# Changing a minibinder against a Bacteroidota 2OG-Fe(II) oxygenase

The target is a 2OG-Fe(II) oxygenase superfamily protein from Bacteroidota.

Target sequence: MKATELKKNIFLIEDFWSADQCDDYIQKTEALGYEPATIQTDNGPRLVDFVRNNNRVVYKDFELAQRLWEDVKSYAPREIGESVAVGLNEQFRFYRYQPGQQFKKHRDQSYIRNSNEASYFTFMIYLNDEFKGGATTFNDVVVEPQKGSALIFYHYLEHEGTEVLEGTKYVLRTDIMFRLKR

Starting binder: DDDEVKIVVVVINPDDPDETKTVEAELEDEGDVVTITVDLDGKKHEITIKLVDKDGDDHPKVEVDAPDAKVKTPNDDDDDDLEIFVHVFVPDE

A model of the two together, with the target as the first chain:
């Protein structure tokens, strides 16, 4: 594994997962069943202009979170304010983008686990790369997906999952959790 | 339960994690208000916290007013952008 800081608070880790690990989770999440990631309201699904239109599987797995943390913790930011990095959110979000799907420019949100613990950095793994489009872009940084590469970035950086033009894009996403000292 | 409610306020610059500040505040009774001033990137931000429900579900509930910021608290499920992120923690004893 080789880690590169592409820009302040954006880290790319090459060869984080093997092709077989990526394929295993693509198969698992397809079997669980992807659902629209759009917000459903009482007025129906008229959210085309500001809503991401990709699909999502929410997958809770403490063992996976522990294994991934052991591999990523030496590359993750160690402290923010008076909080220290302690692990990953066990609530994984797998995203699937089919042609025409994108996630428009946004900032990620913190996950507040409890009174002492919240997230501030996003952790992603690109599970494949046999598609066109589908870059992750931060204003002046473009990350082209590579199968098995991981991306770490500060939640609040504006970014976009650009439109997939051909093929299907799969990503694993979770959060890096930080705990207040005392 | 009649004791002070400790509030831990984590103030986050959405553009720079190095400008994250942690400030503690204490509120005793429902309706009590505290104002915290935090200096971020040479700008002063006033954050006003009101204790609205001392015996909330899993934790006390607060209202937060920060005119120059977007705010997230444990009793807020806002999914939108944050300019300043505010955590309110009640430490366990």
């Amino acid at each position: 594994m080789k880690a590169t800081e592409l820009k302040k608070n954006i880290f790319l880790i090459e060869d984080f997962w093997s092709a077989d690990q990526c394929d295993d989770y693509i198969q698992k999440t397809e079997a669980l069943g992807y659902e629209p990631a759009t917000i459903q309201t009482d007025n129906g699904p008229r959210l085309v202009d500001f809503v991401r239109n990709n699909n999502r599987v929410v997958y809770k797995d403490f063992e996976l979170a522990q294994r991934l943390w052991e591999d990523v913790k030496s590359y993750a930011p160690r402290e923010i304010g008076e909080s220290v990095a302690v692990g990953l959110n066990e609530q994984f979000r797998f995203y699937r983008y089919q042609p025409g799907q994108q996630f428009k420019k946004h900032r990620d949100q913190s996950y507040i686990r409890n009174s002492n613990e919240a997230s501030y950095f996003t952790f992603m793994i690109y599970l494949n790369d046999e598609f066109k489009g589908g870059a992750t872009t931060f204003n002046d940084v473009v990350v082209e997906p590579q199968k098995g590469s991981a991306l770490i970035f500060y939640h609040y950086l504006e970014h976009e999952g650009t439109e997939v033009l051909e093929g299907t894009k799969y990503v694993l996403r979770t959060d890096i959790m930080f705990r207040l000292k005392r | 339960d009649d004791d002070e409610v400790k509030i831990v306020v984590v103030v986050i610059n959405p553009d720079d994690p190095d400008e994250t500040k942690t400030v503690e505040a204490e509120l005793e009774d429902e309706g009590d208000v505290v104002t915290i001033t935090v200096d971020l990137d040479g700008k002063k931000h006033e954050i006003t916290i009101k204790l609205v429900d001392k015996d909330g579900d899993d934790h006390p509930k607060v209202e937060v007013d920060a005119p120059d910021a977007k705010v997230k608290t444990p009793n807020d499920d806002d999914d939108d952008d944050l300019e300043i992120f505010v955590h309110v923690f009640v430490p366990d004893e």

All structures and outcomes here are computed predictions, not laboratory measurements.

## I12→T

What happens when the binder's I12, in strand 1, becomes threonine? The design ranks worse than the start. Isoleucine rests against the target's Y120 and Y156, whereas the variant cannot be placed reliably. A smaller, more polar side chain probably suits these aromatic rings less well.

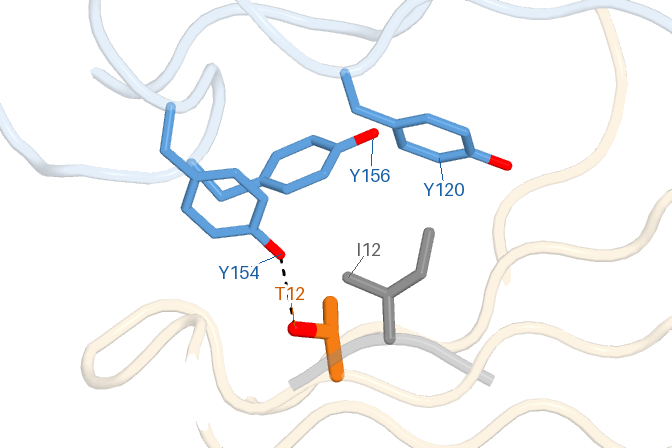
I12→T beside the target's Y120, Y154 and Y156, with the old side chain gray, the new one orange and target residues blue. Only one of the repeated predictions is pictured each time, with dashes for its possible hydrogen bonds; the description keeps to bonds found in a majority of the models.

## P14→L + P17→Y

How does the binder fare with both of these loop prolines replaced? It ranks lower, so the start remains the running best. P14 lies against the target's Y156, and P17 against N9, I80 and Y154. The variant has no dependable pose, and either change could be responsible.

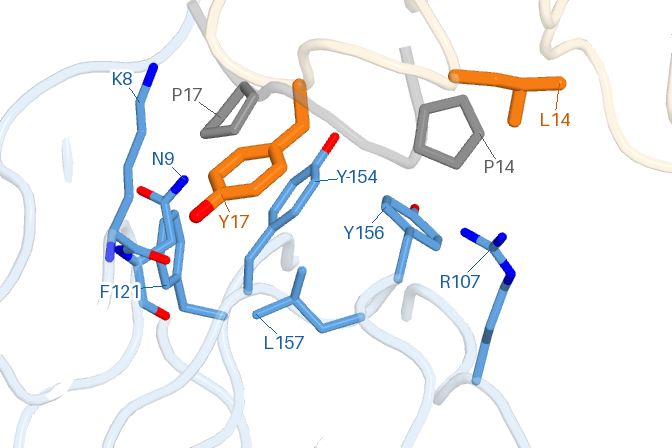
P14→L + P17→Y, overlaid on the earlier pose, near the target's N9, F121, Y154 and Y156.

## T20→M + K72→E

What about methionine in strand 2 together with glutamate in strand 6? This design ranks better and becomes the running best. M20 keeps threonine's contacts with the target's I80 and G81 and also reaches Y120, as a longer nonpolar chain can. E72 still meets the target's I112 but lacks lysine's hydrogen bond to the S110 backbone.

Elsewhere, the binder's T22 gains a backbone hydrogen bond to the target's E82 and replaces V8 against L180, while I12 leaves Y120. Neither change can be credited alone.

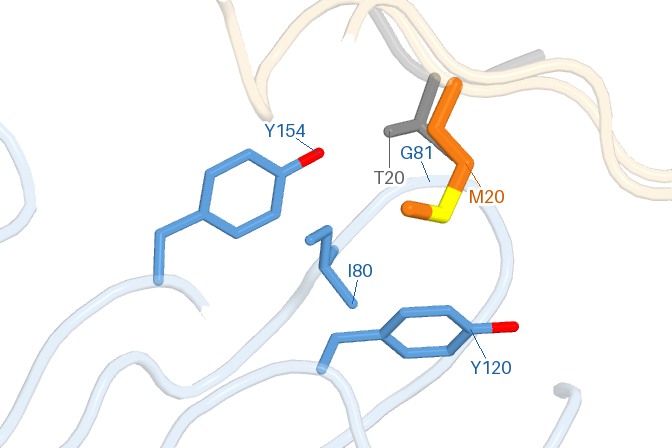
T20→M with the target's I80, G81, Y120 and Y154.

## T73→Y

What does tyrosine do at loop position 73? The variant is expected to be a weaker binder than the running best. Threonine only grazes the target's I112, and tyrosine finds no lasting partner. The binder's P74 and N75 also lose contacts with the target's N114, Y111 and I112, including a backbone hydrogen bond, suggesting that the ring disturbs the loop.

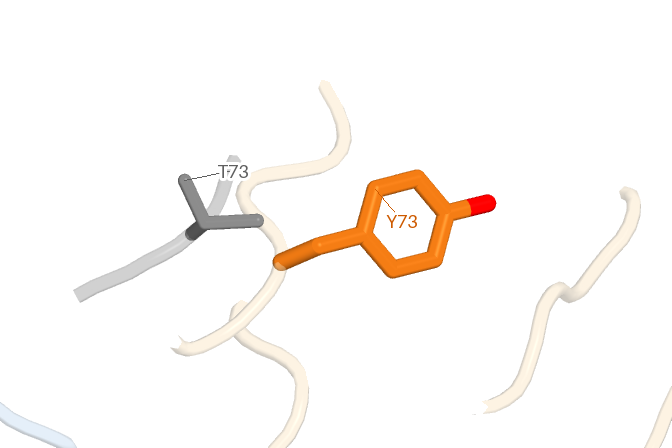
T73→Y, with no target residue near enough to draw.

## E24→L + E83→Y

Suppose glutamates in strands 2 and 7 become leucine and tyrosine: what follows? The design ranks far worse. In the running best, E24 forms a salt bridge with the target's R182 and E83 hydrogen-bonds to S115. The variant's placement is uncertain. Losing these polar links is a plausible cause, though their separate effects are unknown.

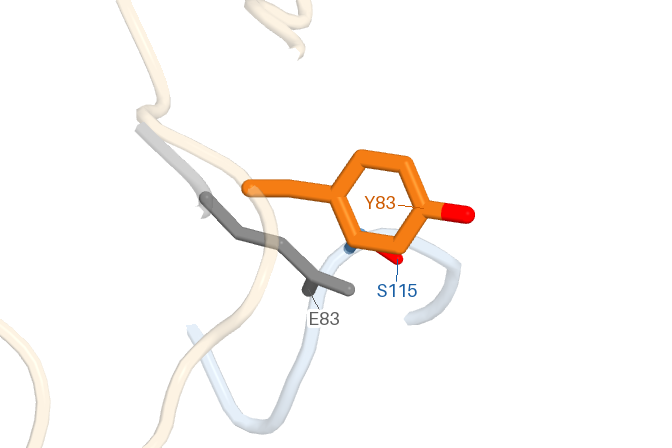
E83→Y, overlaid on the earlier pose, beside the target's S115.

## T22→V

How much does it matter if a hydroxyl in strand 2 becomes a methyl group? The design ranks far lower, with no trustworthy pose. T22 touches the target's L180 and makes a backbone hydrogen bond to E82. Valine could in principle do both, so these contacts do not explain the drop.

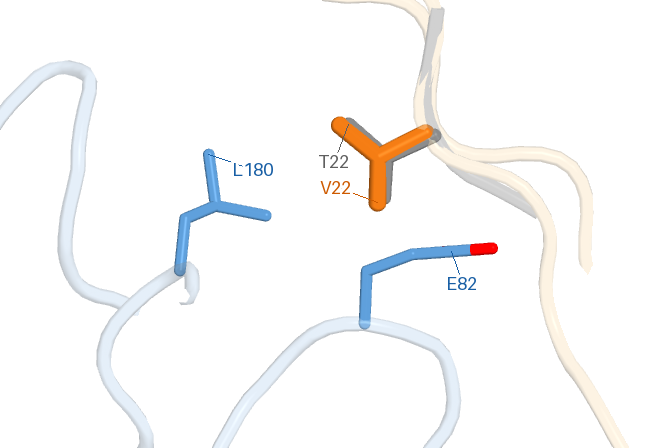
T22→V, overlaid on the earlier pose, with the target's E82 and L180.

## D76→E

What comes of lengthening the acidic side chain at loop position 76? The design ranks about the same, and the change is not kept. Glutamate preserves the backbone hydrogen bond with the target's R113, leans against that residue and forms a salt bridge with it. It also approaches the target's E90, whose like charge may cancel the benefit.

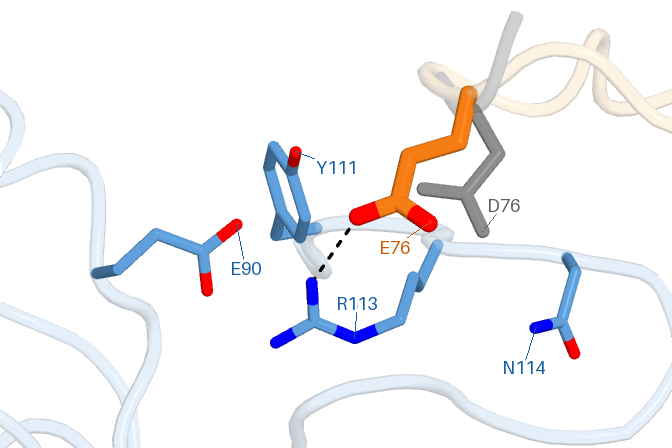
D76→E among the target's E90, Y111, R113 and N114.

## P14→M

And methionine at loop position 14, on its own? It is expected to be a stronger binder and is carried forward. Proline by now only skims the target's R107, Y154 and Y156, while methionine settles against Y156, plausibly because its flexible chain fits the ring.

Other contacts shift too. The binder's I12 moves from Y156 to Y120, K70 meets Y156, E72 trades I112 for a hydrogen bond to the S110 backbone, and T22 loses its bond to E82.

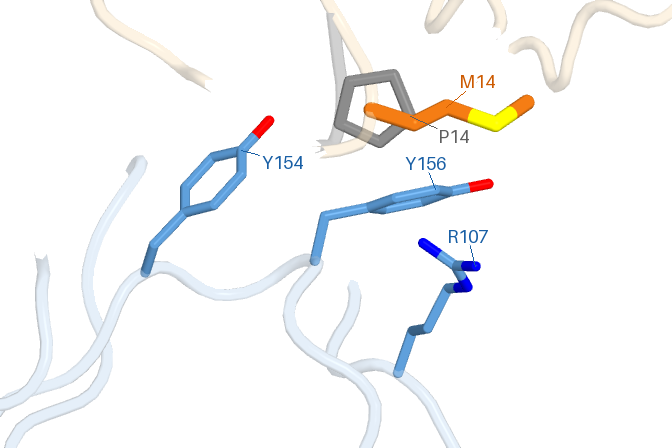
P14→M near the target's R107, Y154 and Y156.

## F85→M

How does swapping a ring for a flexible chain in strand 7 turn out? The design ranks higher and is the new running best. Both side chains touch the target's I112, S115 and L180, but methionine reaches N116 in place of A118. It may follow this partly polar surface more closely than a rigid ring.

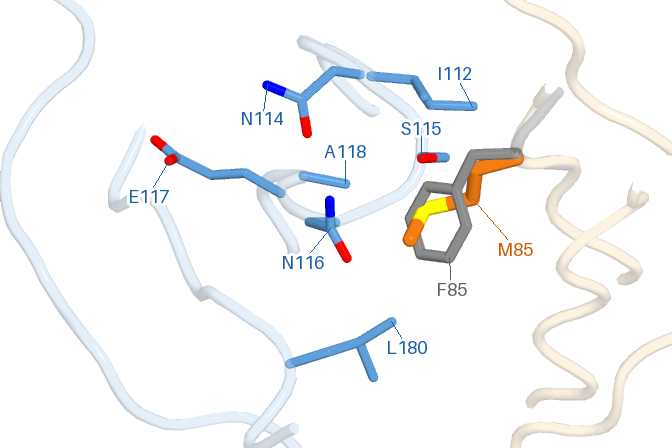
F85→M with the target's I112, S115, N116, A118 and L180.

## I84→M

What does the same residue do one position earlier? The ranking is essentially unchanged, and I84 stays. Either side chain merely brushes the target's S115. Neighbors in a strand point opposite ways, so position 84 probably faces largely away from the interface.

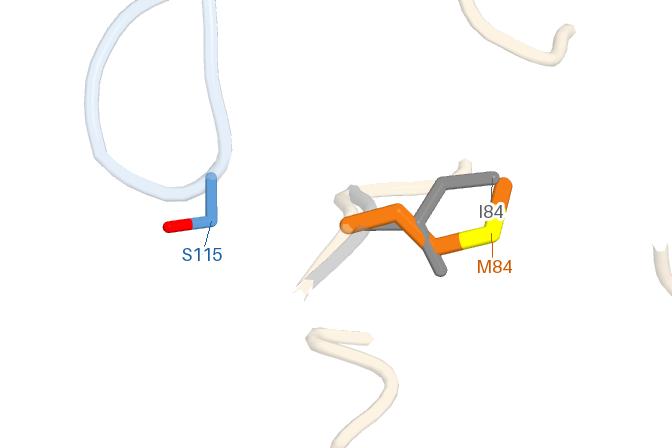
I84→M beside the target's S115.

## V10→T + E72→F

What if strand 1 gains a hydroxyl and strand 6 an aromatic ring? The design is expected to be a much weaker binder. Position 10 hardly meets the target's Y120 either way. E72 lies against the target's Q109 and S110 and hydrogen-bonds to S110's side chain and backbone, while F72 touches Q109 and Y156 without those bonds.

New contacts, including a salt bridge from the binder's D15 to the target's R107, do not compensate. The lost bonds are a likely cause, but T10 could also unsettle the fold.

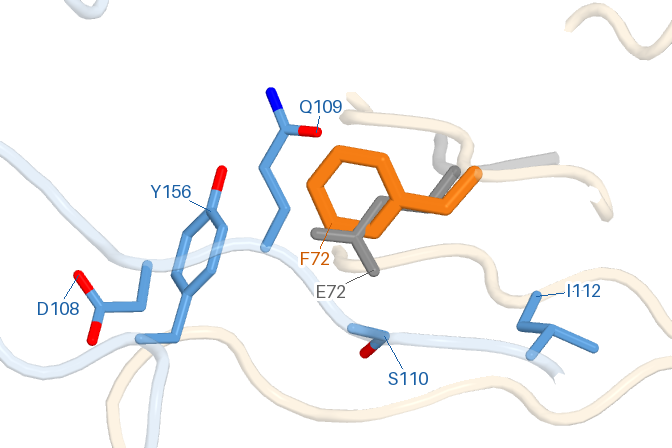
E72→F near the target's Q109, S110 and Y156.

## E72→P

How does proline alone fare at position 72? It ranks far worse. Glutamate's hydrogen bonds to the target's S110 vanish, and proline makes no steady contact. The whole binder shifts, gaining contacts with the target's R107 while its T22, K70 and E83 part from L180, Y156 and S115. This supports a role for polar contact with S110, though proline may also distort the strand.

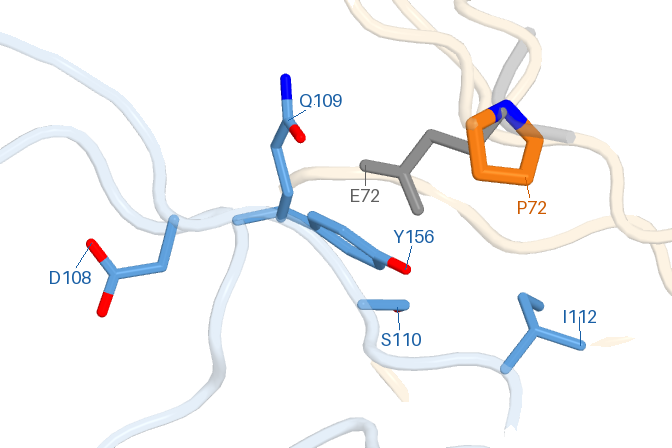
E72→P near the target's Q109, S110 and I112.

## P17→Y + H87→L

What results from tyrosine in the loop and leucine in strand 7? The pair ranks far lower than the running best. Y17 keeps proline's contacts and adds the target's F121, but the binder's D18 loses its salt bridge to K8. L87 still touches the target's I112 and Y120 and adds A118, yet cannot make histidine's hydrogen bonds to S110 and Y120. Extra nonpolar contact apparently fails to replace these polar links, though neither change is isolated.

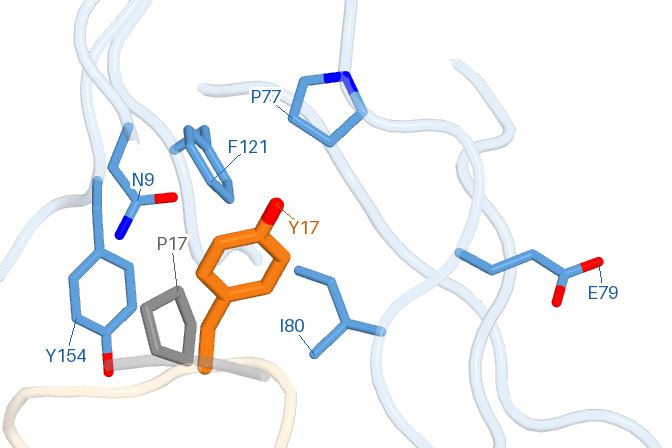
P17→Y with the target's N9, I80, F121 and Y154.

## D76→E

What does glutamate at position 76 do in the current running best? The design again ranks about level, and aspartate stays. D76 now has no stable partner, whereas E76 hydrogen-bonds to the target's Q91 and Y111 and rests against Y111. Why this brings no gain is unclear.

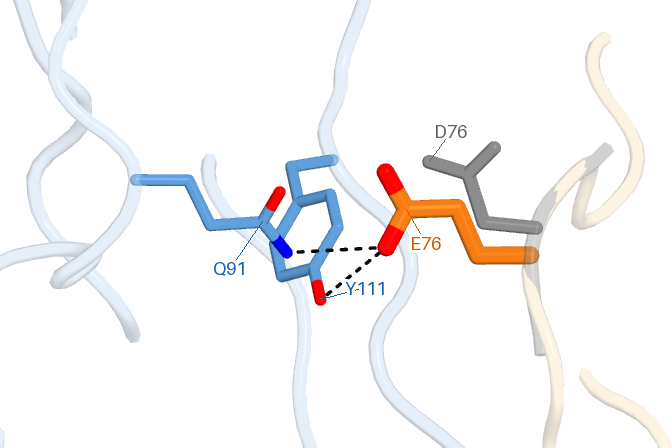
D76→E with the target's Q91 and Y111.

## M14→F + D16→E

How do an aromatic ring and a longer acid work in this loop? The variant ranks worse. E16 keeps aspartate's salt bridge with the target's K8, but F14 lies against R107 instead of methionine's partner, Y156. That exchange is the likelier cause, although the changes come together.

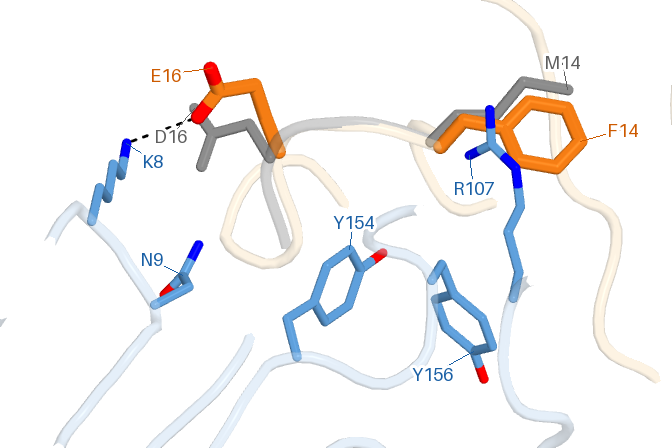
M14→F + D16→E near the target's K8, R107 and Y156.

## F89→N

What happens with a small polar residue at position 89 in strand 7? The ranking hardly moves, and F89 is retained. Asparagine touches the target's Y156, as phenylalanine does. The binder's I12 gains Y156, and M14 and D15 engage R107, while K70 leaves Y156 and E72 loses a hydrogen bond to S110. These shifts may balance out.

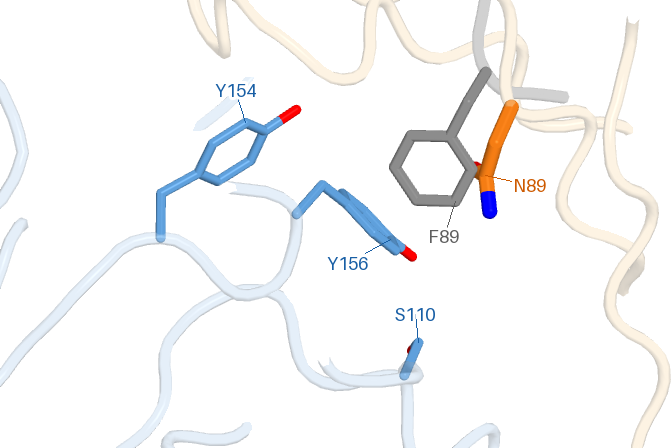
F89→N with the target's S110, Y154 and Y156.

## F89→L

And leucine in the same place? It too ranks about the same and is not kept. Leucine maintains contact with the target's Y156, and the same surrounding shifts appear, with the binder's H87 also losing its hydrogen bond to S110. Position 89 seems not to need a ring.

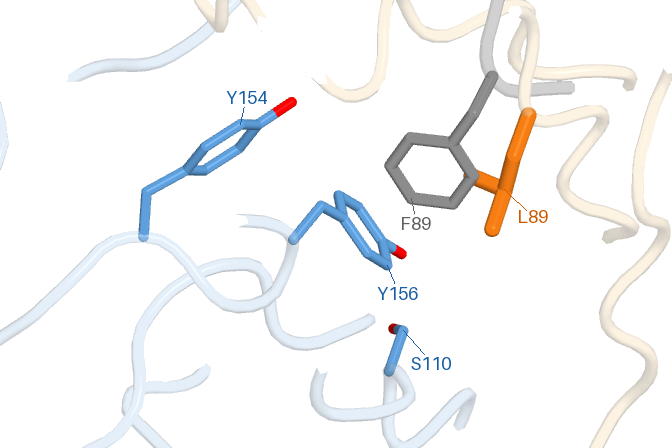
F89→L with the target's S110, Y154 and Y156.

## The final design

The best design carries P14→M + T20→M + K72→E + F85→M. It ranks far better than the start, and its interface is predicted with confidence.

Final binder: DDDEVKIVVVVINMDDPDEMKTVEAELEDEGDVVTITVDLDGKKHEITIKLVDKDGDDHPKVEVDAPDAKVETPNDDDDDDLEIMVHVFVPDE

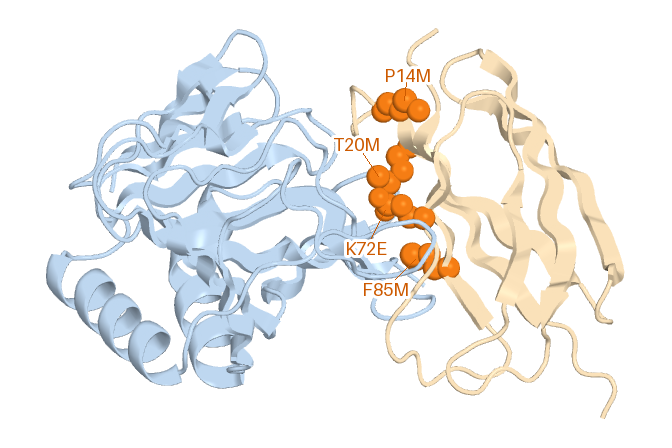
The whole final complex, with the target pale blue, the binder pale orange and side chains that differ from the start as orange spheres.

## What this target wants

The predictions favor nonpolar, often flexible side chains against the target's aromatic and aliphatic residues: the binder's I12 on Y120, M14 on Y156, M20 across I80, G81 and Y120, and M85 between I112 and L180. The methionines at 14 and 85 each help alone, while M20 is tested only alongside E72.

They also favor keeping the polar links. The binder's E72 and H87 hydrogen-bond to the target's S110, and H87 also to Y120. Its acidic D16 and D18 pair with the target's K8, and E24 and E83 with R182. Most evidence for these comes from paired changes or the modelled contacts alone. Threonine is preferred to valine at binder position 22, and both variants replacing P17 with tyrosine rank lower, each with another change present.

Binder positions 76, 84 and 89 tolerate the changes tried without gain. The predictions disfavor threonine at 12, proline at 72, tyrosine at 73 and, more tentatively, trading hydrogen bonds or salt bridges for nonpolar bulk.